Q: The target is NADH dehydrogenase from Dictyostelia, or possibly one domain of it.

Target sequence: MEPYSRAELIVSVDSIWSVCERTMYAFEKCKIDNGNDPQACLKYSVSVAGCTQKIMREITKTCKPELDKAVHCVEENNMRTLKCTKETEELFKCFKTNSFEKLVLLIIDLYKN

Starting minibinder: MSEELKKALEQMAEFAKYMADAFPDIEKELKDKSPDDLSDSEKKALRLIKYFKELYENFKKNL

In silico complex, binder last:
Amino acid sequence: MEPYSRAELIVSVDSIWSVCERTMYAFEKCKIDNGNDPQACLKYSVSVAGCTQKIMREITKTCKPELDKAVHCVEENNMRTLKCTKETEELFKCFKTNSFEKLVLLIIDLYKN
Amino acid sequence: MSEELKKALEQMAEFAKYMADAFPDIEKELKDKSPDDLSDSEKKALRLIKYFKELYENFKKNL
Repeated sequence: MEPYSRAELIVSVDSIWSVCERTMYAFEKCKIDNGNDPQACLKYSVSVAGCTQKIMREITKTCKPELDKAVHCVEENNMRTLKCTKETEELFKCFKTNSFEKLVLLIIDLYKN
Repeated sequence: MSEELKKALEQMAEFAKYMADAFPDIEKELKDKSPDDLSDSEKKALRLIKYFKELYENFKKNL
């Protein structure tokens, strides 16, 4: 099952990175430290995939109109988000307003406890 | 490994493969451009593709 289109994913990249950056860097560091041991970094692989899926779910739930506008724009522009700056900025602004702060606070809470 | 865990990892591997394959036209087009011709978002997209390719391989090795 492919829950998200290619266009939906490309326009959401800034939102994904804004929340999931730390777990992506943790995965990279784990690979540097542990080389070719595939089990050593499995937990970080799960974390990156899970974080990305959560962000896409939140965008689809809370910012569907902005998502659809950005998707329509990039589909008409060969997937170049550079040509759709207004639409992608409006999507990111919606995400930050409705979802980002809530997700960041939950993550901070998990790390404090 | 339990069947439940294996199923969950297979679903995550398929998601990672889908993410890694979601941008092949974009990756091909963007690799030939100078960094000045790419937006910050497009640079982030290329890095994301790289991470999901690596995730997919890591999930596969555990299955």

All structures and outcomes here come from a prediction model, not from measurement, and real binding may differ.

What happens with the binder changes A22→R, K33→N, K44→W and R47→K?

A: This variant ranks lower, so the starting design remains the template. In helix 3, K44→W keeps contact with the target's W17 but gives up a salt bridge to D14, while K47 only grazes the W17 ring that arginine lay against. In helix 1, A22→R loses a backbone hydrogen bond to target R6. The loop change K33→N replaces a like-charge encounter with target R80 by a hydrogen bond. The losses may outweigh that gain, but no single change can be blamed.

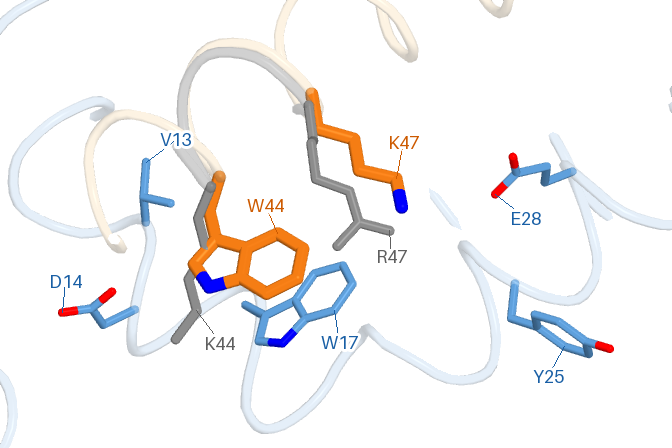
K44→W and R47→K near target D14 and W17, with old side chains in gray, new ones in orange and target residues in blue. Dashes in these pictures mark polar contacts in a single prediction; some don't hold up in repeat predictions, and the text doesn't count them.

Q: What about L48→I, in helix 3?

A: The ranking is about the same, and the change is not kept. Leucine rests on the target's I16 and M24, and isoleucine also reaches V13 and W17, while binder K44 loses a backbone hydrogen bond to W17. This hydrophobic patch seems to accept either shape.

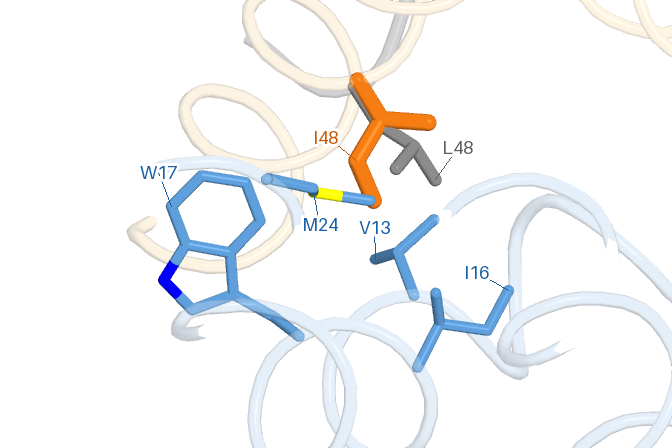
L48→I among target V13, I16, W17 and M24.

Q: And L55→V, further along that helix?

A: Computed binding goes up, and this variant becomes the template. Valine keeps leucine's contacts with target F27, S45 and V48, dropping only A49. Meanwhile, binder M12 gains contact with target A49, M19 with T52, and F52 with V48. The shorter hydrophobic side chain may let the surrounding residues settle closer.

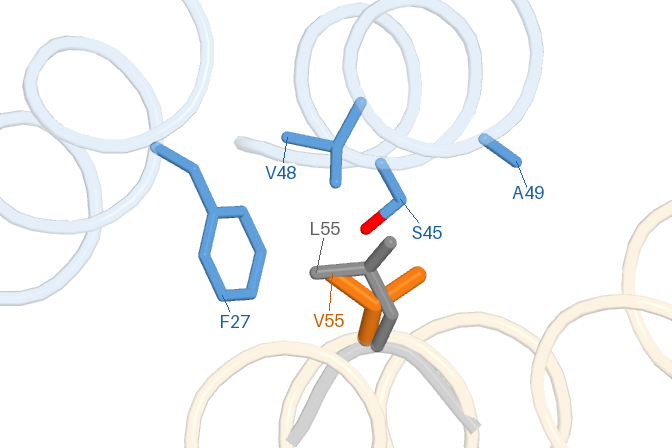
L55→V beside target F27, S45, V48 and A49.

Q: How does Y18→E with D21→N and L48→I fare?

A: It ranks higher, and all three changes carry forward. In helix 1, Y18 lay against the target's E2, Y4 and L9 and hydrogen-bonded to the Y4 backbone, whereas glutamate just brushes P3. D21 hardly reached target R6, and asparagine has no lasting partner. I48 again spreads onto target V13 and W17, and binder F15 picks up Y4. The earlier neutral result for L48→I hints that the helix 1 changes matter, but the contacts do not clearly explain the gain.

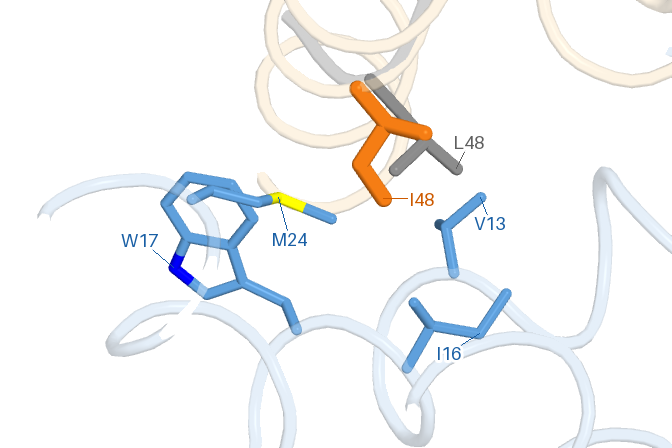
L48→I with target V13, I16, W17 and M24.

Q: What do E42→Q, I48→Q and V55→A do?

A: The variant ranks far lower and is set aside. The model cannot place it reliably, so only the old contacts can be read. All three sit in helix 3: E42 formed a salt bridge with target R80, I48 filled the patch around I16 and M24, and V55 met F27 and V48. Removing a charge, putting a polar amide on a greasy surface and shrinking a packed side chain could each contribute.

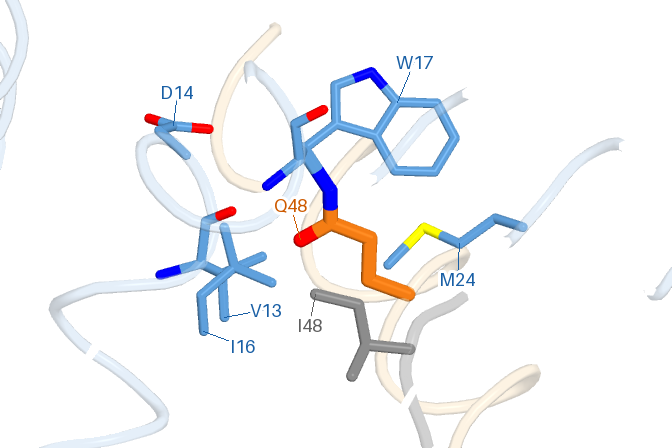
I48→Q near target V13, I16, W17 and M24.

Q: What about I48→A by itself?

A: The modelled interaction gets weaker, so I48 stays. Alanine leaves the target's V13, I16 and M24 and scarcely reaches W17, and binder F52 loses target A49. New hydrogen bonds from binder S39 and K44 do not make up for this. A methyl group is probably too small to cover the patch.

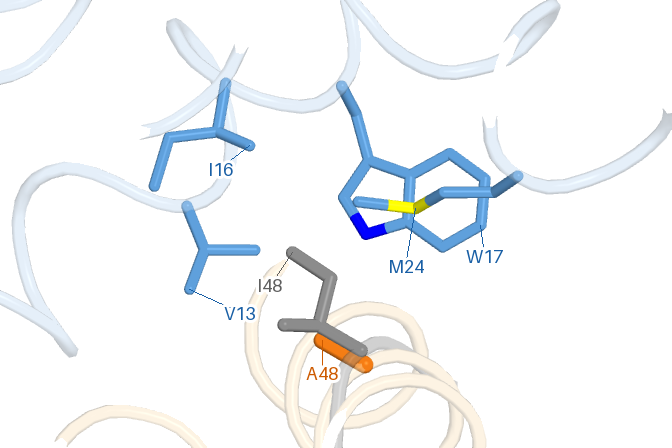
I48→A facing target V13, I16, W17 and M24.

Q: Suppose the changes are F15→H, E42→N, R47→F and V55→K.

A: Computed binding drops sharply, with no dependable docked structure, and the template stands. F15, in helix 1, covered target Y4, A49, T52 and Q53, and histidine is more polar. Asparagine cannot reproduce E42's salt bridge to target R80, and phenylalanine replaces the arginine lying on W17. Lysine at 55 would bring a charge against target F27 and V48, a plausible cost, though it is not isolated here.

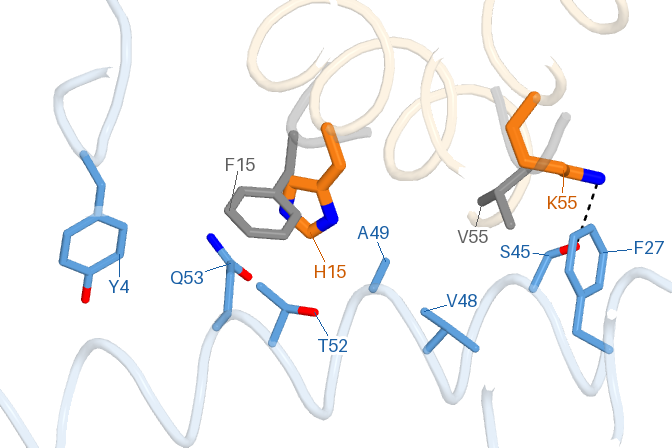
F15→H and V55→K with target Y4, F27, S45, V48, A49, T52 and Q53.

Q: How about I26→V, E42→Q, R47→K and V55→A?

A: This combination is expected to hurt a great deal and is dropped. Q42 touches target L82 instead of pairing with R80. A55 holds on to target F27 but loses S45 and V48. In helix 2, position 26 shifts from target M79 to I10, while K47 stays on W17. The lost salt bridge and thinner packing at 55 are the likeliest causes, and both changes also appeared in an earlier variant that ranks far lower.

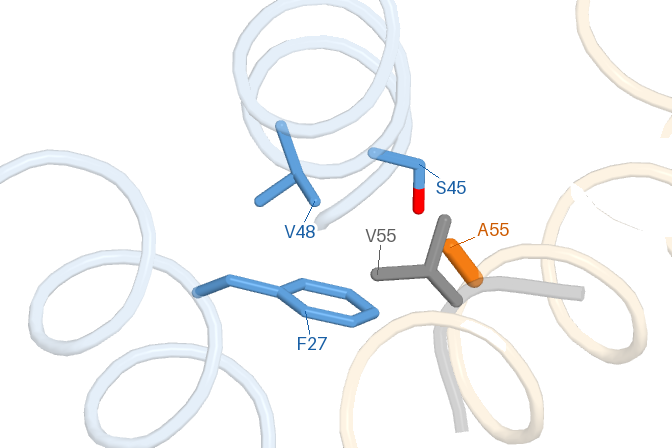
V55→A next to target F27, S45 and V48.

Q: What comes of E18→V, F23→L, N58→Y and N62→T?

A: The modelled interaction becomes much weaker, and none is kept. Near the end of helix 3, N58 hydrogen-bonded to target S45, and both asparagines to the P38 backbone. Tyrosine loses those bonds, although it reaches target K31 and C41 and bonds to the D37 backbone. T62 retains only target L42. In the loop after helix 1, F23→L leaves target L9 and I10 for R6, while position 18 stays peripheral. The small amides and the phenyl ring may simply fit their sites better.

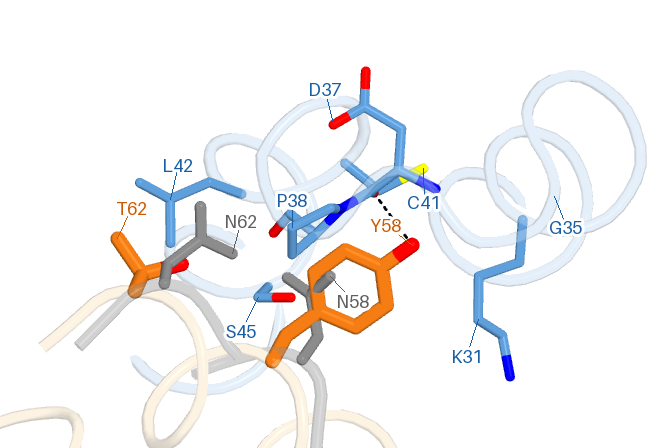
N58→Y and N62→T around target K31, D37, P38, C41, L42 and S45.

Q: What does Y51→F do in helix 3?

A: Computed binding is essentially unchanged, and the template keeps tyrosine. Removing the hydroxyl ends a hydrogen bond to target E28, but the ring still lies against W17, M24 and E28 and now meets Y25. The ring appears to matter more than its hydroxyl.

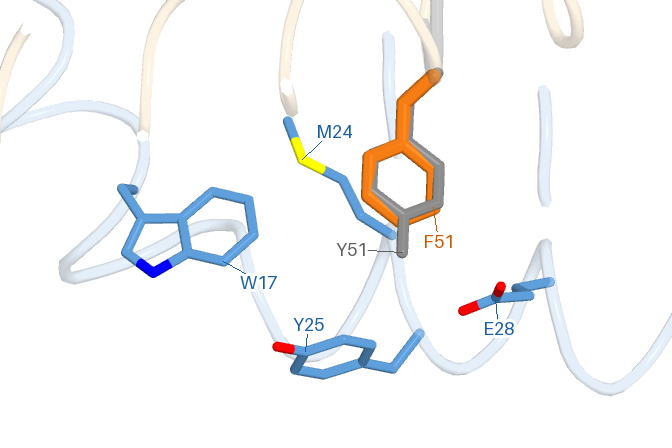
Y51→F against target W17, M24, Y25 and E28.

Q: And S39→T, A45→R, F59→W and K61→L together?

A: They rank far lower, leave the binder's placement uncertain, and are discarded. Loop residue S39 touched target L82. In helix 3, A45 sat just off target I10 and V13, F59 fitted among L42, S45, V46 and A49, and K61 leaned on P38. Arginine may be too long and charged for the first of those helix sites, and tryptophan too broad for the second, but their effects cannot be separated.

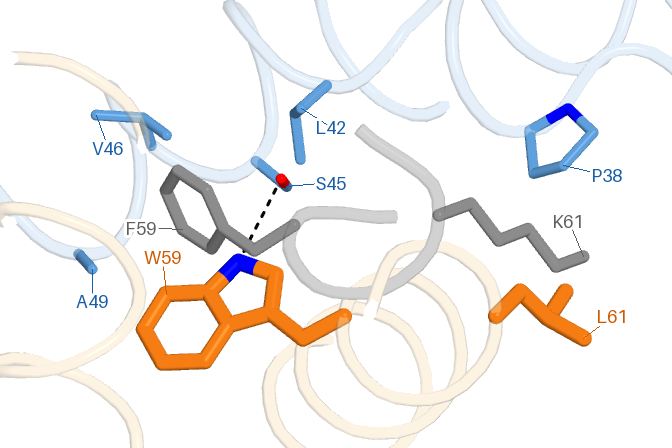
F59→W and K61→L near target P38, L42, S45, V46 and A49.

Q: What is predicted for A22→E, E29→D, I48→S and Y51→E?

A: Computed binding falls steeply and no convincing complex emerges, so the template holds. A22 bonded through its backbone to target R6, and E29, in helix 2, only skimmed N78. I48 and Y51 together covered target W17 and M24. Serine and glutamate would remove much of that hydrophobic cover and put a negative charge near target E28, which could account for the drop.

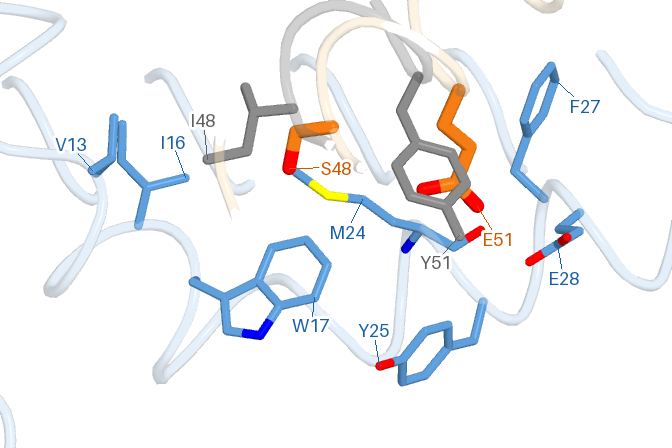
I48→S and Y51→E, with the variant laid onto the earlier design's pose, near target V13, I16, W17, M24 and E28.

Q: How do M12→T, A45→Y, I48→L and E54→Y turn out?

A: The variant ranks far below the template, has no trustworthy binding position, and is not kept. Threonine shortens M12, which reached from helix 1 to target V46 and A49. Tyrosine at 54 removes the charge that paired with target K31, and at 45 it may crowd I10 and V13. Leucine at 48 was tolerated earlier, so the other changes are likelier causes.

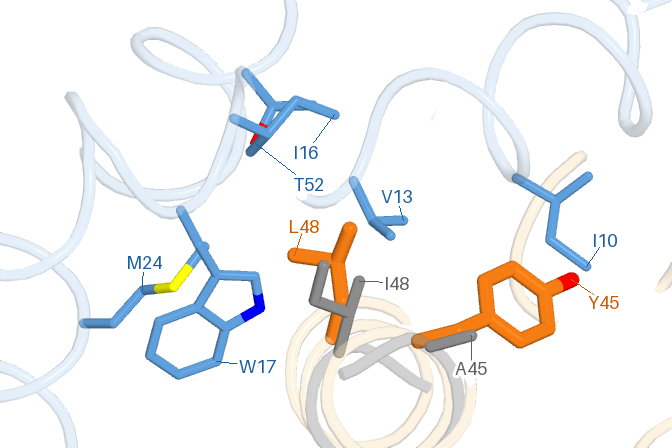
I48→L and A45→Y near target I10, V13, I16, W17 and M24.

Q: What about K44→I?

A: It makes little difference to the ranking, so K44 remains. Isoleucine forfeits the salt bridge to target D14 but keeps W17 and adds V13, which binder A45 now also touches. Hydrophobic contact seems able to substitute for the charge pair, so losing that bridge need not be costly.

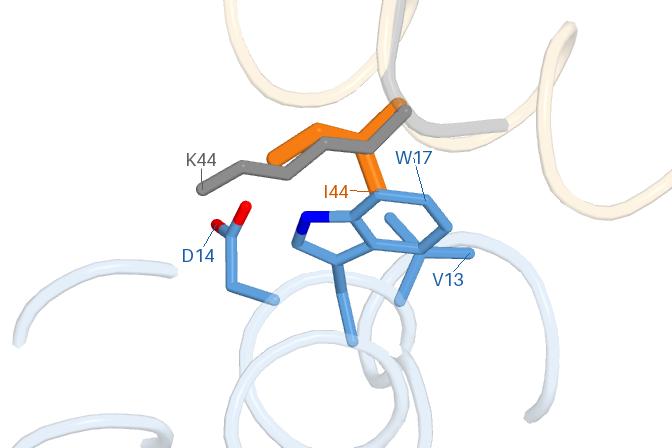
K44→I beside target V13, D14 and W17.

Q: And Q11→K, in helix 1?

A: The modelled interaction holds level, and the change is not adopted. Glutamine and lysine both merely graze the target's M1, so the added charge probably has little to act on.

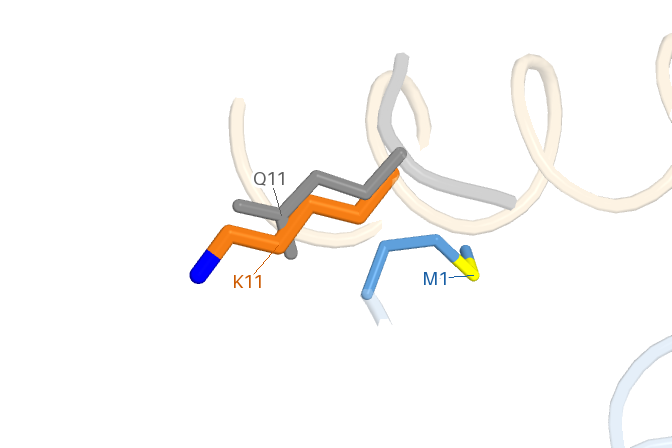
Q11→K near target M1.

Q: What happens with D25→E, I26→V, R47→K and Y51→F?

A: This set is expected to help, and it becomes the template. In helix 2, the longer E25 keeps the salt bridge to target R6 and also reaches N78 and M79. V26 gives up M79 and only brushes R80. Binder E29 gains a salt bridge to that arginine, while binder K33's positive charge is no longer close to it. K47 stays on target W17, and F51 again trades the E28 hydrogen bond for contact with Y25. Since Y51→F alone was neutral, better charge pairing around R80 is a reasonable explanation, though no change is singled out.

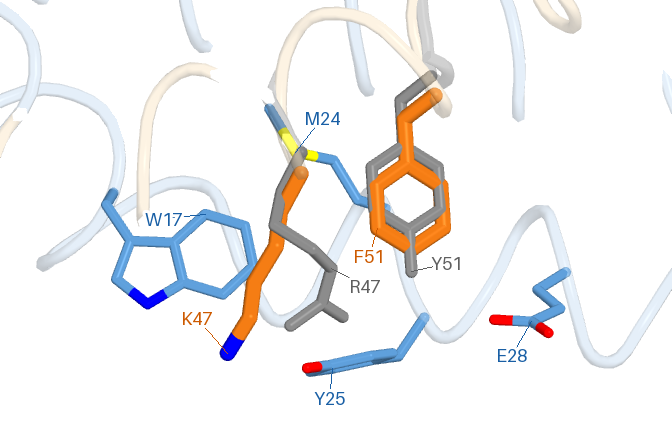
Y51→F and R47→K with target W17, M24, Y25 and E28.

Q: What does Q11→K do on this template?

A: The ranking barely moves, and Q11 stays. Neither side chain has a persistent target contact, which suggests the position lies outside the interface.

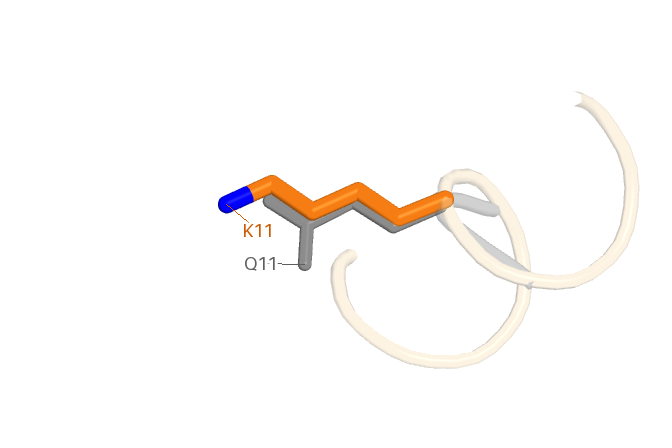
Q11→K, with no target residue close enough to be drawn.

Q: Which design is best overall?

A: The current template, which ranks far higher than the start and has a confidently predicted interface. It carries Y18→E, D21→N, D25→E, I26→V, R47→K, L48→I, Y51→F and L55→V.

Final sequence: MSEELKKALEQMAEFAKEMANAFPEVEKELKDKSPDDLSDSEKKALKIIKFFKEVYENFKKNL

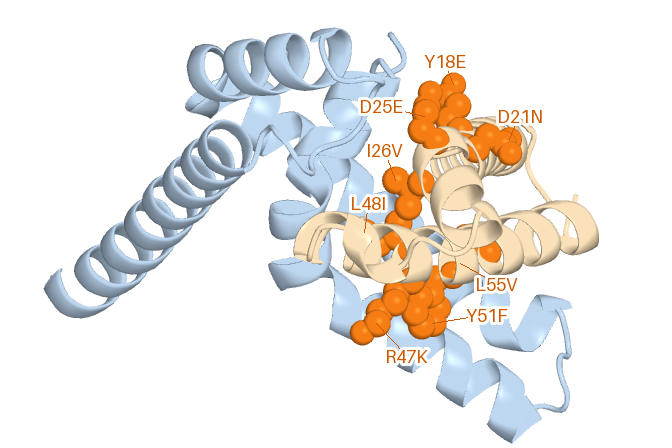
The final complex, with the target in pale blue, the binder in pale orange and side chains that differ from the start as orange spheres.

Q: What does this target want from a binder?

A: The predictions favor a well-fitted hydrophobic face on helix 3. Single changes give the clearest guidance: isoleucine or leucine at 48 for target I16 and M24, valine over leucine at 55 for F27 and V48, and either tyrosine or phenylalanine at 51 for W17 and M24. Position 44 accepts lysine or isoleucine. Binder M12, F15, M19, F23, F52 and F59 extend the hydrophobic surface, though none is examined alone.

Around that surface, the best design has acidic side chains facing the target's basic ones: E25 to R6, E29 and E42 to R80, and E54 to K31. Asparagines at 58 and 62 hydrogen-bond to the target's P38 backbone.

The predictions disfavor alanine at 48. With less certainty, because the changes came in groups, they also argue against polar side chains at 48, acid at 51, alanine or lysine at 55, bulk at 45, and removing the charge at 42.